Side-chain swaps in a minibinder against inorganic pyrophosphatase Ppa

The target is inorganic pyrophosphatase Ppa from Desulfatitalea.

Target sequence: MSTSLLIKDTVHMEIQTFQRPADMRRLKENHVAFSGSPRQHWTDPAKVILVADPYSRSTFYYEFRIADIAFVQDLPNIVSPDEEVIPMVRVWVKKRSLALRCTPFIVEETV

Starting binder: SIHKKVEELKNWLIEEIKKAKSKKDYEKLAEEYRKRFNKIISELGELARDYLETVFRLVFRGSEIKKDSLINYIETLFEEVFDLIDN

Modelled complex:
Amino acid sequence: MSTSLLIKDTVHMEIQTFQRPADMRRLKENHVAFSGSPRQHWTDPAKVILVADPYSRSTFYYEFRIADIAFVQDLPNIVSPDEEVIPMVRVWVKKRSLALRCTPFIVEETV
Amino acid sequence: SIHKKVEELKNWLIEEIKKAKSKKDYEKLAEEYRKRFNKIISELGELARDYLETVFRLVFRGSEIKKDSLINYIETLFEEVFDLIDN
């Protein structure tokens, strides 16, 4: 927690990929897919942050337990005109697991 | 059906992105997208709304993303929405 709570400053995380399940229909039956850029959780190595809009400083993000992710697909990177590359994945998260959707904001004084 | 409405929204948006050139083009397109999305929002669950709101944000900043990358990721987000609607 010491360096930054802002989404833009989070560190990319490579989620360990599993081999593709033999039956994608069974995967879809019991899981929900989420796409975004994976980032390290600030304090808990058992969790991952998934940012759907990697360009925003304060948009919402998902917080998943890694144990609830059954499969991770690499997606094509998002590339800026400046050739900056943002890694993207699709994670398959177990239905009925507990996850967070968080919307951070910056507390500022009003004028 | 809601699936058909979302598919029409996707197809329209993708074709308009191909035409967009300037920052103002993308900002105007994002505004029009939001109007169309608002017409169907009541038929969508919370997660589907999250995906389509993310689409809005990406289109608004579309000039900051290579066009092919933008289109590909938007198509991915719509795929997630179709999975939610169909399941």

Nothing here was measured in an experiment; all structures and binding outcomes are computed predictions.

1. What does E46->D/L58->K, in binder helix 3, do to the starting design, our first parent? Result: Predicted binding is far weaker. In the parent, E46 forms a salt bridge with target R101, and L58 just brushes target D53. Aspartate shortens the acid's reach, while lysine puts a charge where a hydrophobic side chain was. Either could hurt, but the mutant has no reliable pose to show how. The parent stays.

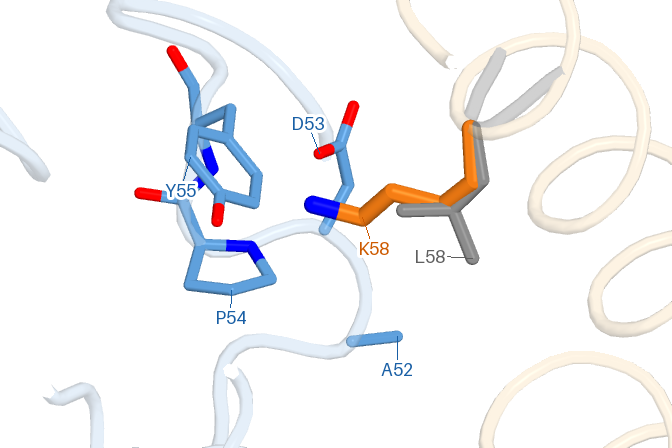
L58->K overlaid on the parent's pose near target D53 and Y55, with the old side chain gray, the new one orange and target residues blue. Only one of the repeated predictions is pictured each time, with dashes for its possible hydrogen bonds; the text goes by what most predictions agree on, which may be fewer bonds.

2. How does the binder fare with S69->Y/Y73->V in helix 4? Result: It ranks far worse, and both swaps are dropped. The parent's S69 hydrogen-bonds to the backbone of target V79. Its Y73 bonds to the backbone of target S35 and A52 while lying against target I78 and M88. The mutant cannot be placed with confidence, but valine lacks tyrosine's reach and hydroxyl, and a ring at 69 may be too bulky.

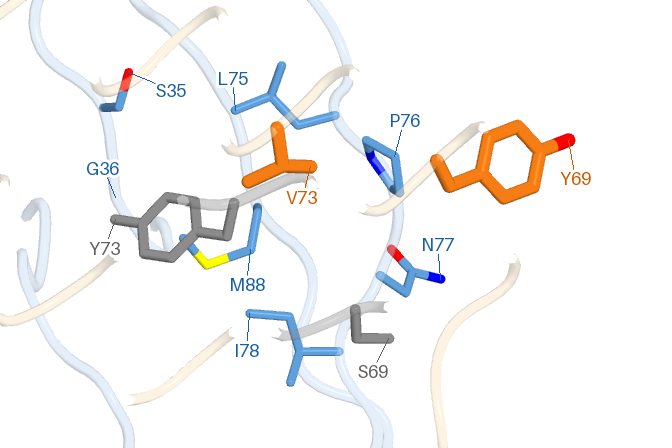
S69->Y/Y73->V, with target S35, I78 and M88.

3. What follows from L47->M/E80->K, in binder helices 3 and 4? Result: The mutant comes out far behind in the prediction and is set aside. L47 normally rests on target F34, while E80 hydrogen-bonds to target S35 and pairs with target R90. Lysine would face that arginine with a like charge. Repulsion is a plausible cause, though the new pose is uncertain and the methionine may contribute.

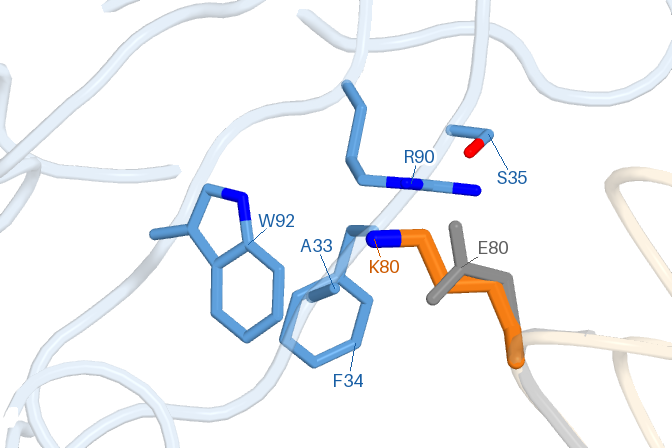
E80->K overlaid on the parent's pose, beside target S35 and R90.

4. What if tyrosines enter binder helix 3 and the following loop, as E46->Y/K66->Y? Result: The ranking is about the same, so the parent stays. Salt bridges to target R101 and E83 disappear, and Y46 finds no lasting contact. Y66 keeps the backbone-to-backbone hydrogen bond with target V79 and lies along target V79, S80 and P81, while binder R57 gains contact with target D53. Either those salt bridges matter little or the new contacts offset their loss.

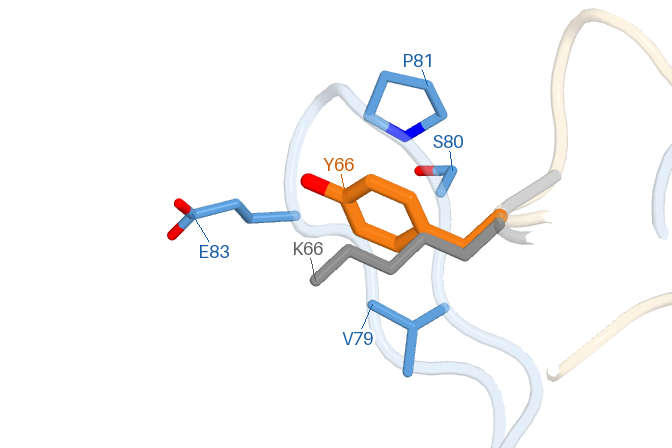
K66->Y, with target V79, S80, P81 and E83.

5. How do the aromatic swaps L47->F/E80->W compare with the parent? Result: The mutant underperforms in silico and is not kept. Tryptophan cannot reproduce the salt bridge from binder E80 to target R90, and phenylalanine may fit against target F34 less well than leucine does. With no trustworthy pose for the mutant, both explanations remain inferences.

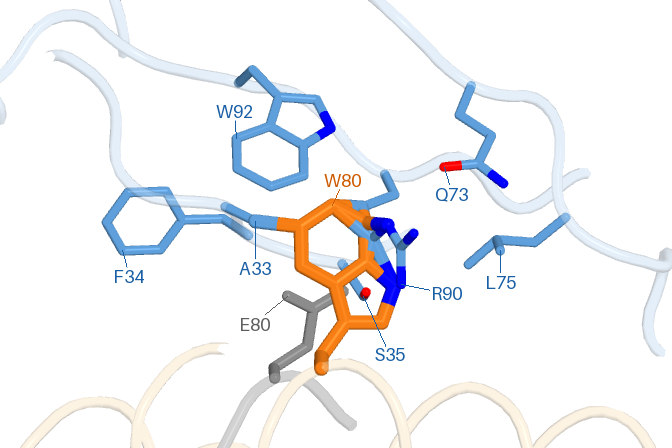
E80->W, with target A33, S35, R90 and W92.

6. What is the effect of R61->W/S69->L, in binder helices 3 and 4? Result: Predicted binding is weaker, and the parent stands. R61 lies against target Y55 and hydrogen-bonds to its backbone, while S69 touches target I78 and bonds to target V79. Leucine has no hydroxyl, and tryptophan is much less flexible than arginine. Lost polar contacts may be the cost, although the model settles on no clear arrangement.

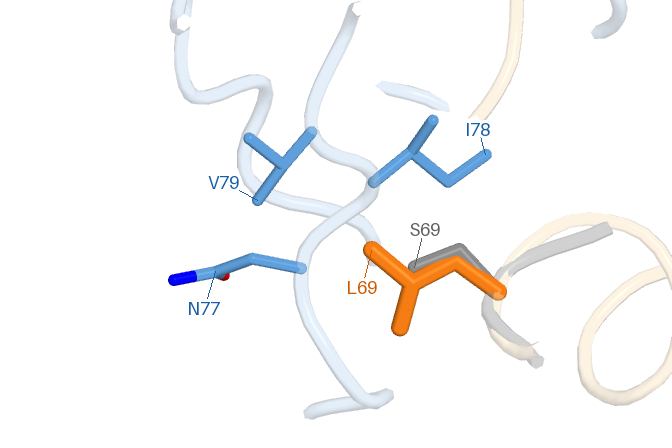
S69->L, with target N77, I78 and V79.

7. Where does E46->D/I65->E leave the binder? Result: It ranks lower and is discarded. In the parent, loop residue I65 leans on target Y55, and E46 pairs with target R101. The mutant's contacts cannot be read reliably. Since mutant 4 gives up the E46 salt bridge without a net penalty, a charge against the Y55 ring is a reasonable suspect, but aspartate could also unsettle helix 3.

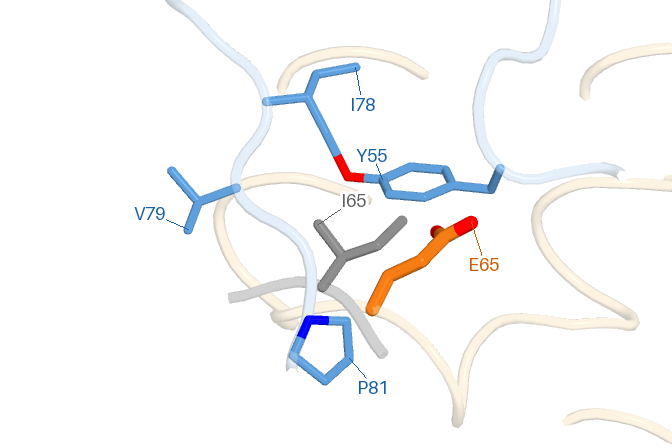
I65->E, with target Y55, I78, V79 and P81.

8. What happens with the hydrophobic pair K66->M/S69->I? Result: This mutant comes out behind in the prediction, so neither swap is kept. Both parent residues hydrogen-bond to the backbone of target V79, and K66 also pairs with target E83. No dependable pose emerges. Methionine could keep a bond made through the main chain, as tyrosine does in mutant 4, so suspicion falls more on replacing the small, polar serine.

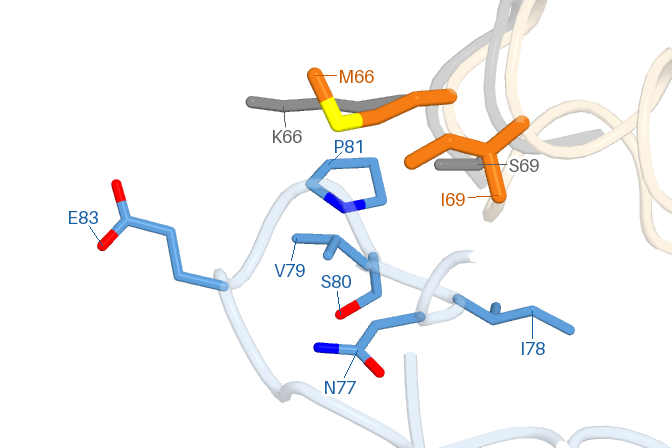
K66->M/S69->I, with target I78, V79, P81 and E83.

9. How does the binder respond to L58->Q/E64->P in helix 3? Result: It ranks worse, leaving the parent in place. L58 only grazes target D53, and E64 only grazes target Y55, S80 and P81, so these contacts explain little, and the mutant's placement is unresolved. Proline might distort the end of the helix, or glutamine might weaken the binder's own packing.

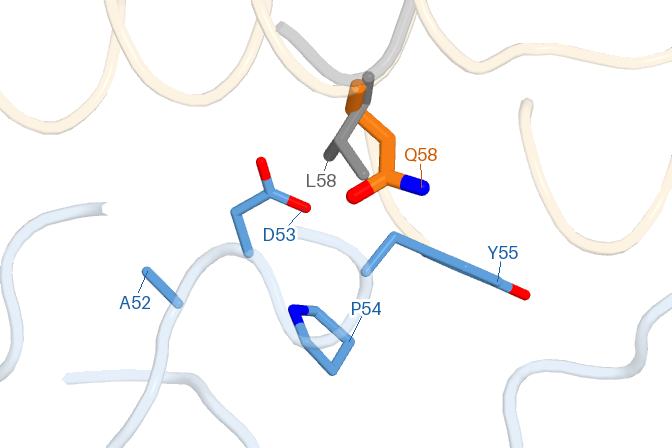
L58->Q overlaid on the parent's pose, near target D53, P54 and Y55.

10. What does K66->E/Y73->I do? Result: Predicted binding is weaker, and the parent is retained. Glutamate at binder position 66 would turn an attraction to target E83 into a repulsion. Isoleucine at 73 cannot make tyrosine's hydrogen bonds to the backbone of target S35 and A52. Either could account for the decline, and the prediction offers no firm pose to inspect.

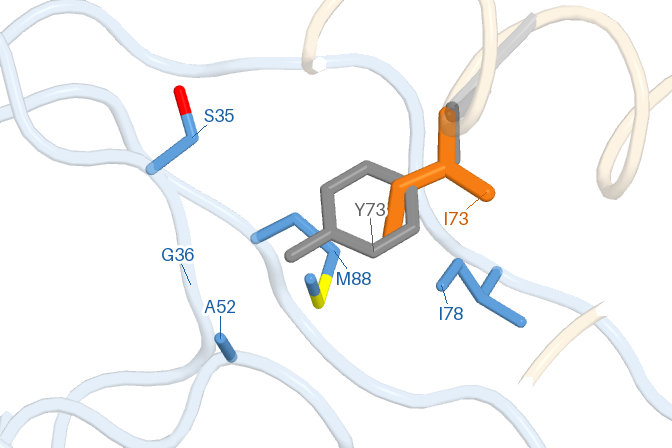
Y73->I overlaid on the parent's pose, with target S35, A52, I78 and M88.

11. What comes of I41->E/E64->L, in binder helices 2 and 3? Result: The mutant ranks better and becomes the parent. L64 settles against target Y55, which glutamate hardly reached, while position 41 has no stable target contact before or after. Hydrogen bonds from binder D50 to target Y62 and from binder R61 to the target Y55 backbone are lost. Covering the aromatic ring with leucine plausibly outweighs those losses, though an indirect effect of E41 cannot be excluded.

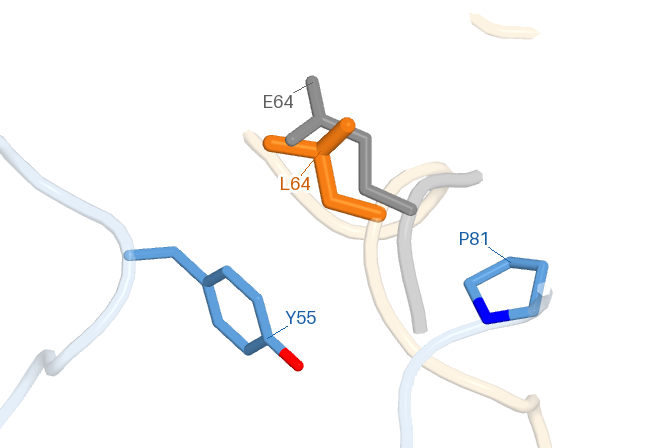
E64->L, with target Y55 and P81.

12. How does this parent fare with Y51->K/T54->D in helix 3? Result: Predicted binding is far stronger, and both swaps carry forward. K51 keeps the hydrogen bond to the backbone of target A33 but gives up tyrosine's contact with target F34. D54 leaves target A52 to touch target F60, hydrogen-bond to target Y62 and pair with target R101, which binder D50 releases. Binder L47 shifts from target F34 to V32, binder L58 meets target Y55, and binder R57 comes near the like charge of R101. With so much rearranged, neither swap can take sole credit.

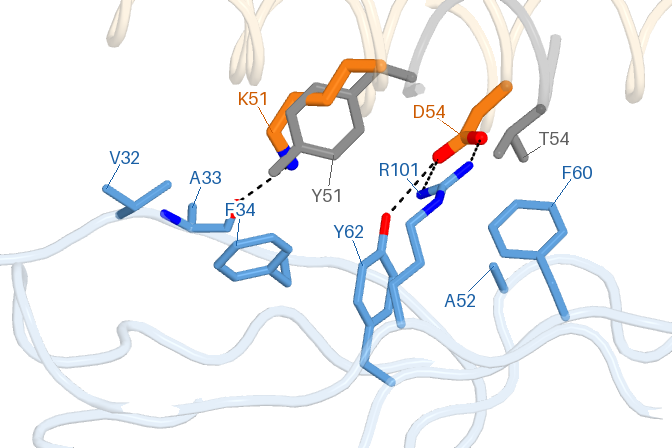
Y51->K/T54->D, with target A33, F34, F60, Y62 and R101.

13. What happens when D54->T/I74->V restores the binder's threonine and trims a helix 4 side chain? Result: The mutant outperforms the parent in silico and replaces it. T54 returns to target A52, binder D50 regains its salt bridge with target R101, and binder L47 returns to target F34. Binder R57 no longer sits close to R101, which may relieve repulsion, and binder L58 leaves target Y55. V74, like isoleucine before it, makes no persistent target contact. The D54 contacts thus look dispensable, hinting that K51 matters in mutant 12, though V74 clouds the comparison.

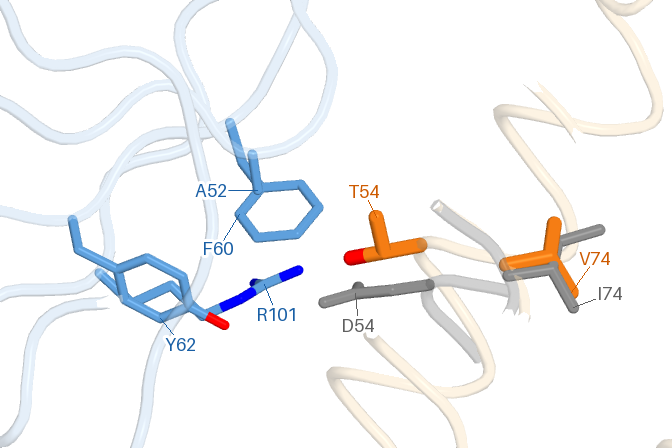
D54->T/I74->V, with target A52, F60, Y62 and R101.

14. Does R57->K/D83->N, in binder helices 3 and 4, shift the ranking? Result: It is essentially unchanged, and the parent stays. Either basic residue at 57 merely skims the target loop around D53, T59 and F60. N83 loses aspartate's salt bridge to target K28, while binder L58 gains contact with target D53. The K28 pairing appears to be worth little, unless the other changes compensate.

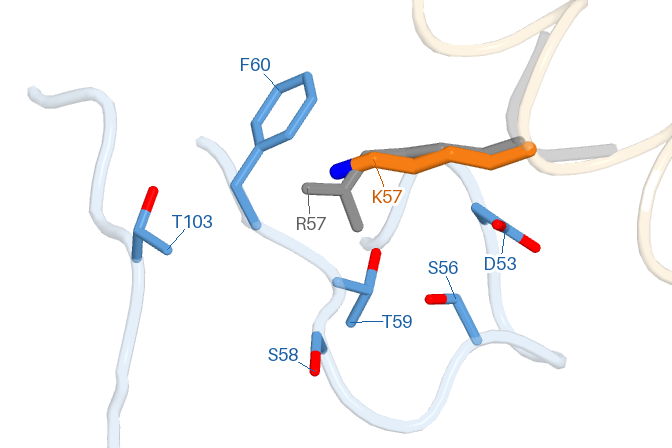
R57->K, with target D53, S56, T59 and F60.

15. What do the amide swaps D50->N/L77->Q bring? Result: The mutant comes out about level in the prediction and is not adopted. Binder N50 still lies against target R101 but cannot form the salt bridge. Position 77, in helix 4, has only glancing contact with target S35 either way. This suggests that a negative charge at 50 is not essential.

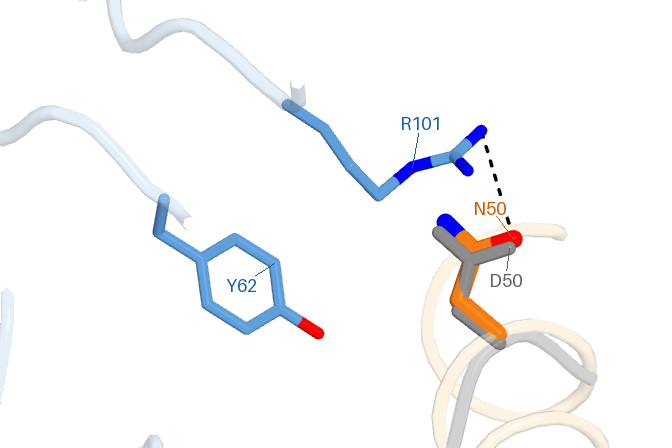
D50->N, with target Y62 and R101.

16. How does exchanging binder lysines through K51->F/K66->V turn out? Result: The mutant ranks lower, so the lysines remain. F51 rests on target F34 but loses the hydrogen bond to target A33. V66 keeps the main-chain bond to target V79 but loses the salt bridge with target E83. Binder R61 and L64 also lose contact with target S56 and Y55, respectively. Because mutant 4 tolerates losing the E83 pairing, the missing A33 bond or the loosening around Y55 seems the likelier cause.

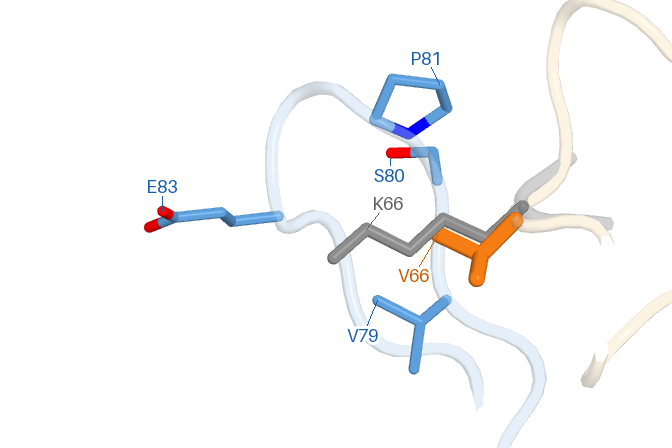
K66->V, with target V79, S80, P81 and E83.

17. What is the outcome of L64->I/Y73->W? Result: Predicted binding is weaker, and the parent is kept. Binder I64 still touches target Y55. W73 retains contact with target S35, I78 and M88 and spreads onto target G36 and L75, while binder N87 reaches target K28. However, tyrosine's hydrogen bonds to the backbone of target S35 and A52 are gone. Broader packing apparently does not replace them, although the branched isoleucine may also suit its helix less well.

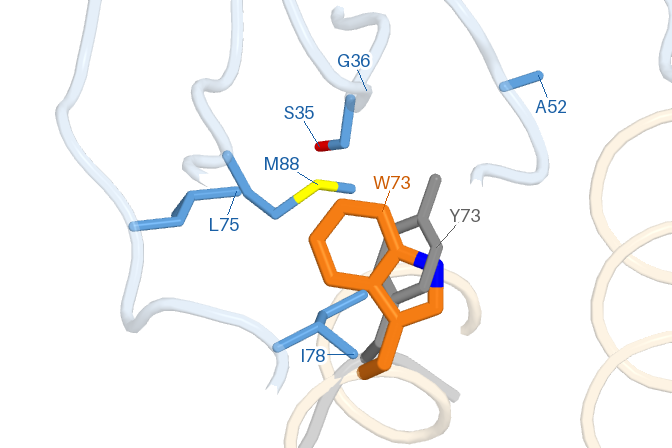
Y73->W, with target S35, G36, A52, L75, I78 and M88.

The best design overall is mutant 13, which carries I41->E/Y51->K/E64->L/I74->V and ranks far better than the start, with a confidently predicted interface.

Final binder: SIHKKVEELKNWLIEEIKKAKSKKDYEKLAEEYRKRFNKIESELGELARDKLETVFRLVFRGSLIKKDSLINYVETLFEEVFDLIDN

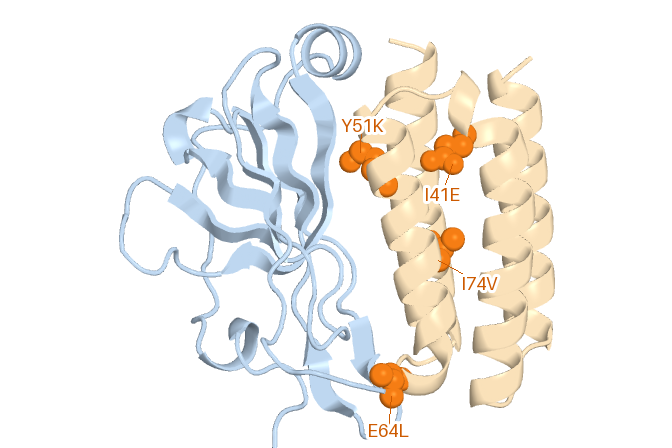
The whole final complex, with the target pale blue, the binder pale orange and side chains that differ from the start as orange spheres.

What does this target want from a binder? The predictions favor side chains that hydrogen-bond to its backbone: lysine at binder position 51 for target A33, a small serine at 69 for target V79, and tyrosine at 73 for target S35 and A52. They also favor glutamate at 80, facing target S35 and R90. Binder position 66 bonds to V79 through its main chain and appears to accept tyrosine as well as lysine.

Around these bonds, the predictions favor nonpolar contact: binder L64 and I65 join R61 on target Y55, binder L47 covers target F34, and binder T54 meets target A52. Along binder helix 4, T76, E79 and L84 add contacts with target L75, R90 and V32, respectively, though they are never varied. Salt bridges from binder positions 46, 50, 66 and 83 seem more negotiable.

Because every mutant combines swaps, these preferences are inferences. Within that limit, the predictions argue against bulk at 69, replacing the tyrosine at 73, removing the acid at 80, a charge at 65, proline at 64, and a side chain at 51 that cannot donate a hydrogen bond.